The target is a quercetin dioxygenase-like cupin family protein from bacteria.

Target sequence: MKTIQAYKRAPALENSTWYKGLLISQLAGNSDTDGAFDLVESKMKKGTEPPPHIHDREAELFYILAGEIKVFADGQVFTVVAGESVFLPKKIPHAYLIQSEECHVLALMTPGGFLNAINKINAPARTMEIPSDMETYATVDLTSTMAVFIKYGVRMMSPDEIAEQLPAYAIAH

Starting binder sequence: GEEEEEEERRRREEKDEAIRKFQQKLFRLMQRFYSELQQLLDDDGDDDDEFDEVMEEAKEEMEELRFEFMEEVRKARRR

Every structure and effect described here comes from a computed model of the complex, not from measurement.

## Variant 1: I19R

The replacement I19R, in the binder's first helix, was predicted to be deleterious. Isoleucine had rested against target Y137. Arginine instead formed a salt bridge with target D133, but brought its positive charge close to target K45, which lost its salt bridge to binder D16. Repulsion and lost packing probably outweighed the new pairing.

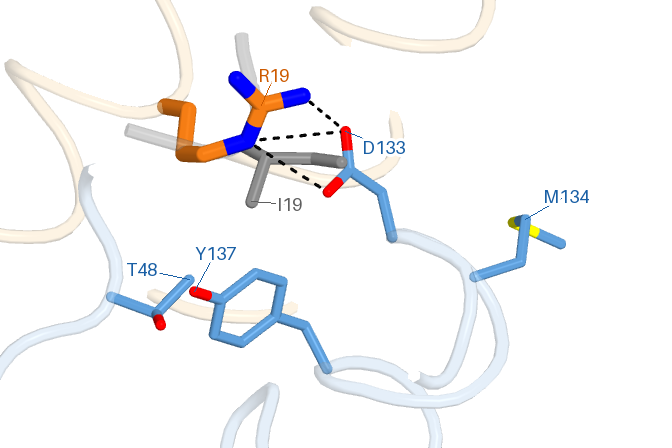
I19R, with the old side chain in gray, the new one in orange, and target T48, D133, M134 and Y137 in blue. Here and below, any dashes link polar atoms that lie close in one sampled model; the text goes by what most predictions agree on, which may be fewer bonds.

## Variant 2: D16Y, I19L, F22T, L37I

Together, these four first-helix replacements were predicted to be strongly deleterious. They removed the acid that paired with target K45 and the ring lying on target Y137 and A138, and reshaped two aliphatic contacts. The binder could no longer be placed reliably, so its new contacts are unknown.

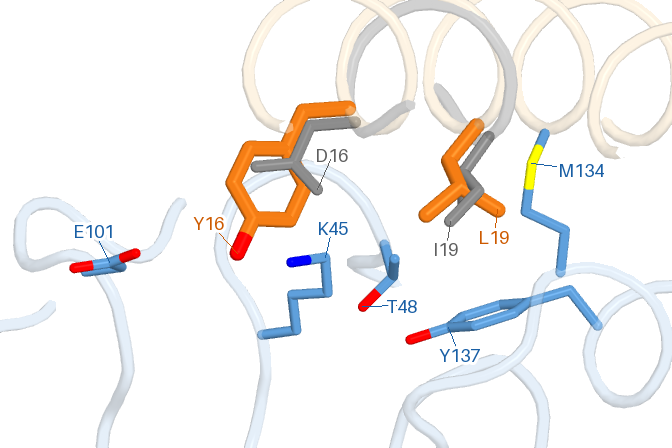
I19L and D16Y, overlaid on the earlier design's pose, with target K45, E101 and Y137.

## Variant 3: K15M, R20N, F69L, R77K

A strongly deleterious effect was predicted for this set, which spanned both helices. In the incumbent, binder K15 and F69 both touched target M134, and binder R77 paired with target E135. Disturbing that cluster may have mattered, but the modelled complex was too uncertain to tell.

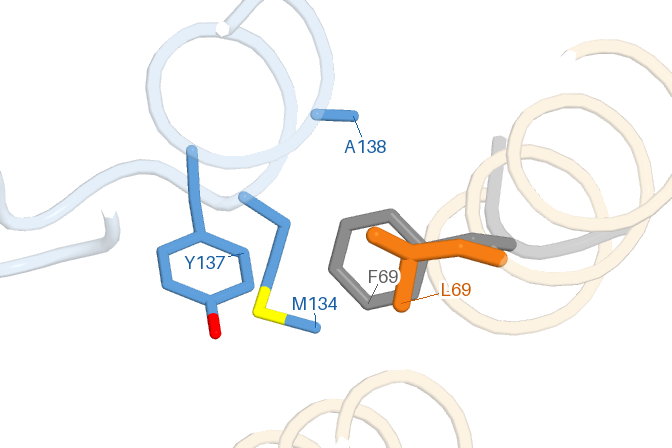
F69L beside target M134, Y137 and A138.

## Variant 4: R12Y, L26M, R66K, V73L

This combination was predicted to be deleterious. Binder L26 had lain against target V140 and L142, whereas methionine only grazed L142. Binder K66 retained hydrogen bonds to the target backbone at A138 and V140, L73 still met target M134, and position 12 made little contact either way. Binder K15 and D16 also lost contacts, leaving no single cause evident.

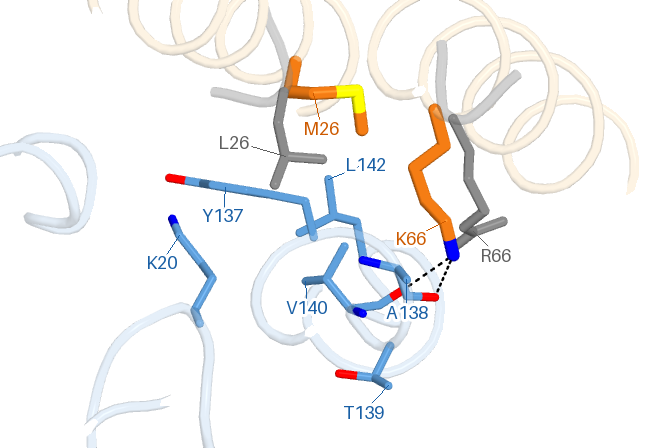
R66K and L26M with target A138, V140 and L142.

## Variant 5: I19V, R20Y, F27Y, F33M

The prediction for these first-helix replacements was strongly deleterious. Binder I19 had contacted target Y137, F33 had met target M146, and F27 had covered target K20 and E49 to P51. No dependable arrangement emerged to explain the result, and the starting design remained the incumbent.

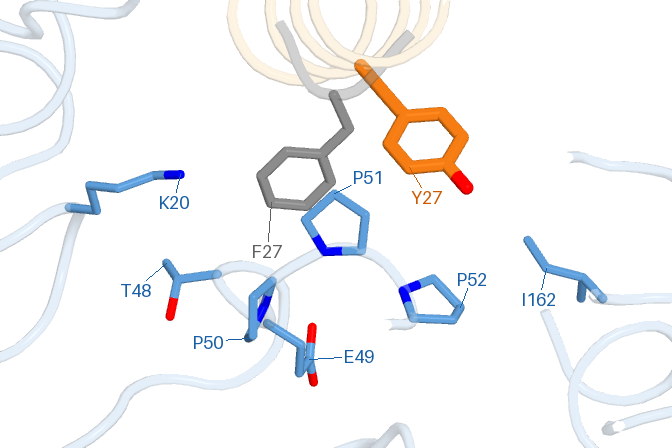
F27Y beside target K20, E49, P50 and P51.

## Variant 6: F27N

On its own, F27N was predicted to be strongly beneficial, and it was carried forward. The phenyl ring had lain on target loops that present a lysine and backbone polar groups alongside two prolines. Asparagine kept contact with target P51 while hydrogen bonding to target K20 and the backbone of E49. Nearby, binder I19 gained packing against target K45, and Q23 against target K20. A compact amide probably suits this patch because it satisfies polar groups that a phenyl ring can only cover.

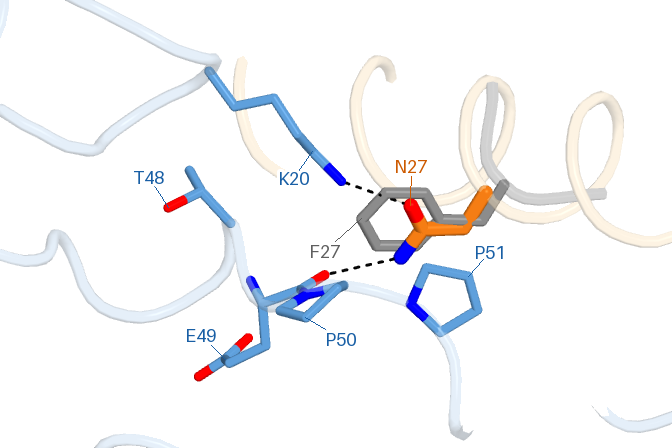
F27N with target K20, T48, E49, P50 and P51.

## Variant 7: N27F, M30I, F33Y, Y34F

Against the new incumbent, this set was predicted to be strongly deleterious. Restoring binder F27 removed both asparagine hydrogen bonds, which, given the previous variant, could explain much of the decline. Y34F also deleted a hydrogen bond to the backbone of target V154. Binder I30 exchanged target L142 for M146, a residue that binder Y33 only brushed.

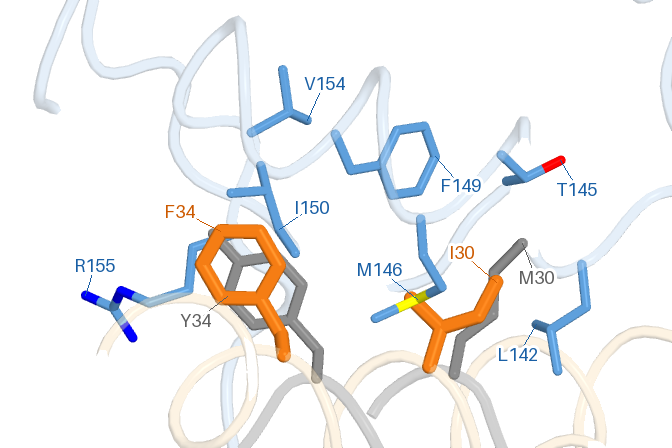
Y34F and M30I among target L142, M146, F149, I150 and V154.

## Variant 8: L37F, R66K, F69Q, R77Y

These four replacements were predicted to have a strongly deleterious effect. On the binder's second helix, F69Q gave up nearly all packing against target M134, Y137 and A138, and R77Y lost the salt bridge to target E135. Binder K66 preserved its backbone hydrogen bonds, while F37 kept target I150 but lost M146. Poorer coverage around target M134 is a plausible cause, though no replacement was isolated.

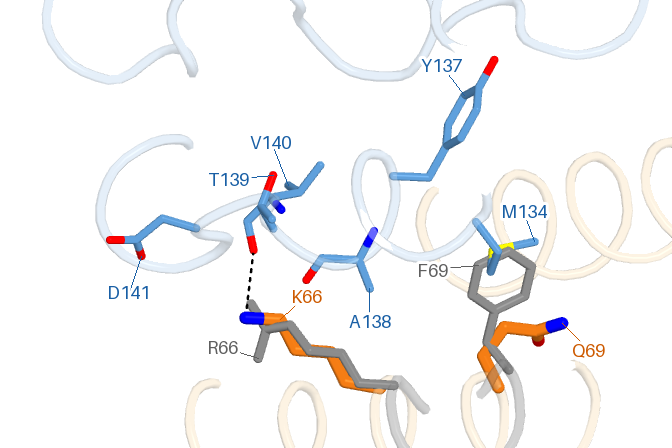
R66K and F69Q with target M134, Y137, A138 and V140.

## Variant 9: A18G, F22H, F51Y, A58I

The modelled effect of this group was strongly deleterious. Binder H22 only skimmed target Y137, where phenylalanine had engaged both Y137 and A138, and glycine at 18 may have loosened the first helix. Binder position 51 stayed peripheral. Closer packing of binder I58 against target T143 and M146 did not rescue the combination.

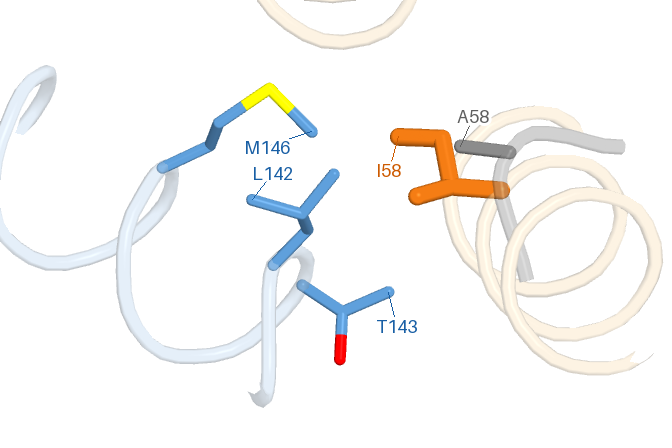
A58I facing target L142, T143 and M146.

## Variant 10: M55F

M55F, in the second helix, was predicted to be deleterious. Methionine had spanned target T143 and A147, one helical turn apart, but phenylalanine reached only T143. Binder Y34 also lost its contacts with target F149 and V154, suggesting that the rigid ring shifted how the neighbouring helix sat.

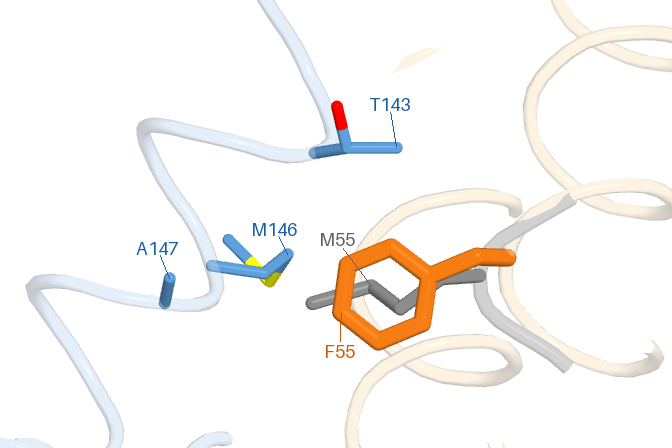
M55F beside target T143, M146 and A147.

## Variant 11: Q23F

The first-helix replacement Q23F was predicted to be neutral and was not kept. Phenylalanine preserved packing against target K20 and T48 and added Y137, but the hydrogen bonds from binder positions 23 and 27 to target K20 disappeared. The extra packing may have roughly repaid the polar loss.

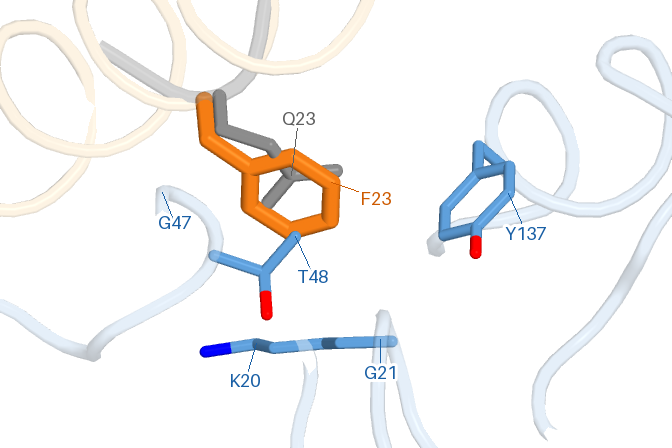
Q23F with target K20, T48 and Y137.

## Variant 12: L26F

For L26F the prediction was neutral, so the incumbent stood. The ring retained leucine's contacts with target K20 and V140 and also reached L142, while binder M55 lost touch with target A147. This first-helix site apparently had room for a larger hydrophobic group without rewarding it.

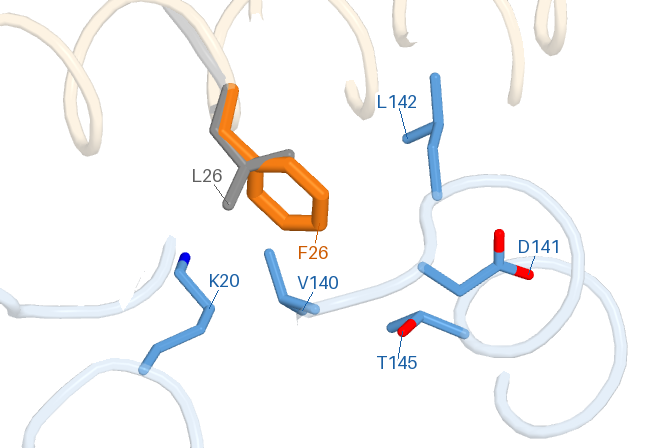
L26F near target K20, V140 and L142.

## Variant 13: R20L

R20L had a neutral predicted effect, and arginine was retained. Leucine settled against target G47, which arginine had scarcely reached, and binder D16 no longer sat near the like charge of target E101. Neither change seemed to count for much at this edge of the interface.

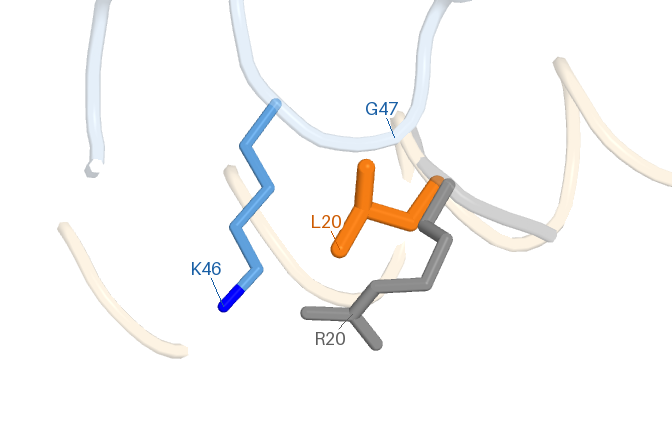
R20L beside target K46 and G47.

## Variant 14: M55I

The single replacement M55I was predicted to be strongly deleterious. Like phenylalanine, isoleucine kept target T143 and lost A147. That contact had also vanished with the neutral L26F, however, so the contacts do not explain the size of the drop. Methionine's flexible, unbranched chain may fit here better than either a ring or a β-branched residue.

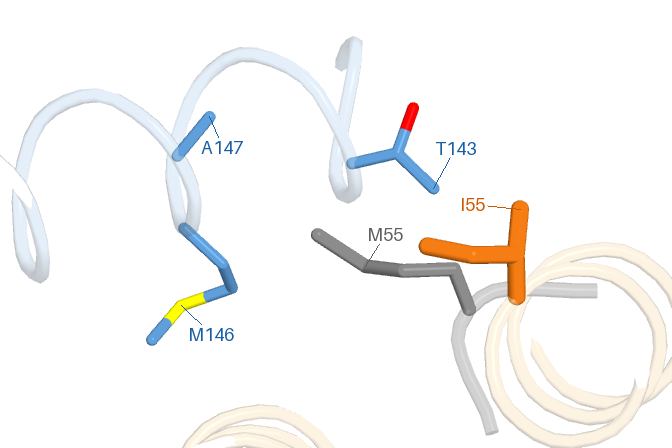
M55I beside target T143, M146 and A147.

## Variant 15: Q31I, F33Y, S35N, F69Y

This set was predicted to be beneficial, and all four replacements entered the incumbent. Binder I31 gave up a hydrogen bond to the backbone of target M157 but lay against target P51 and P159. Where serine had made no lasting contact, binder N35 hydrogen bonded to the backbone of target M156 and touched S158. Binder Y69 lost target Y137 but added a hydrogen bond to the backbone of M134, and Y33 stayed on target M146. The new backbone bonds and proline packing may all have helped, but their shares cannot be separated.

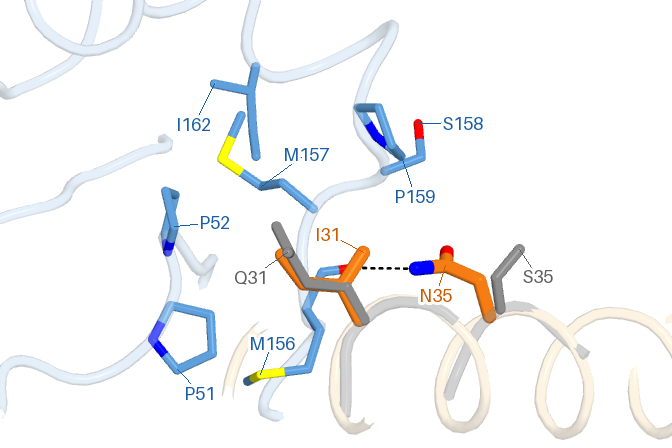
Q31I and S35N with target P51, M156, M157, S158 and P159.

## Variant 16: F22Y, N27S, L29K, Y69F

Taken together, these replacements were predicted to be strongly deleterious. Binder S27, probably too short, made neither of asparagine's hydrogen bonds. L29K lost contact with target L142, F22Y lost target Y137, and Y69F regained Y137 at the cost of the bond to target M134. Any of these losses could have contributed.

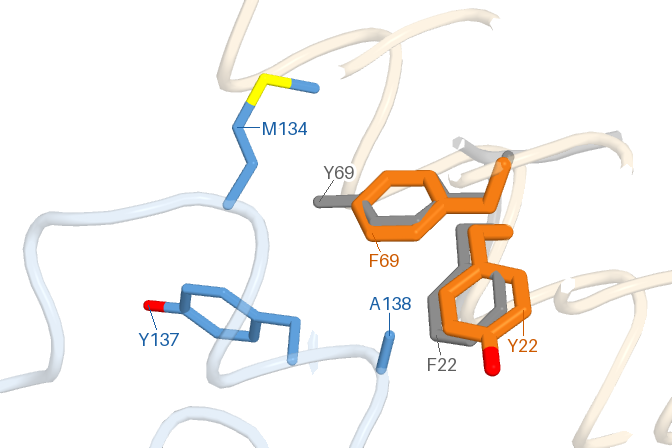
Y69F and F22Y with target M134, Y137 and A138.

## The resulting design

The best design was variant 15, carrying F27N, Q31I, F33Y, S35N and F69Y, which together were predicted to be strongly beneficial relative to the start.

Final binder sequence: GEEEEEEERRRREEKDEAIRKFQQKLNRLMIRYYNELQQLLDDDGDDDDEFDEVMEEAKEEMEELRFEYMEEVRKARRR

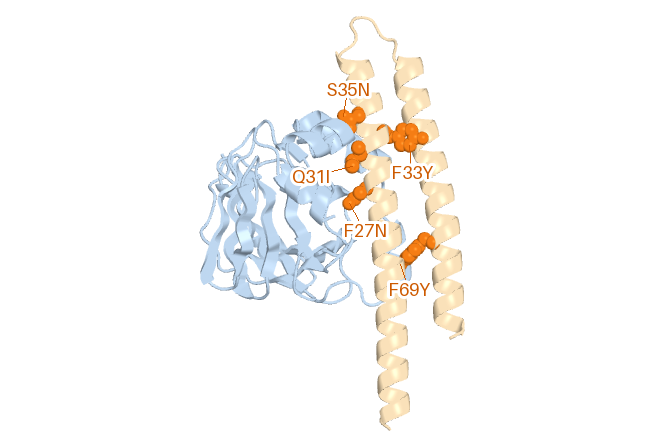
The whole final complex, with the target pale blue, the binder pale orange, and side chains that differ from the start as orange spheres.

## What this target wants

The predictions favored a hydrophobic core bordered by polar side chains that reach the target's backbone. The clearest preference was for asparagine over phenylalanine at binder position 27, facing target K20 and E49. In the core, binder L26, L29, M30, Y33, Y34, L37 and M62 covered target V140, L142, M146, F149, I150 and M156, with methionine preferred at binder position 55 beside target T143.

Around target M134 to A138, the favored design used binder I19 and aromatic rings at 22 and 69, with R66 bonding to the target backbone. Salt bridges joined binder D16 to target K45 and binder R77 to target E135. Binder I31, Y33, N35 and Y69 were supported only as a group.

The predictions argued against arginine at binder position 19, near target K45, and against phenylalanine or isoleucine at 55. Less certainly, because those replacements came in sets, they disfavored trading the rings at 22 and 69 for smaller side chains. Larger or more hydrophobic residues tried at binder positions 20, 23 and 26 brought no predicted gain.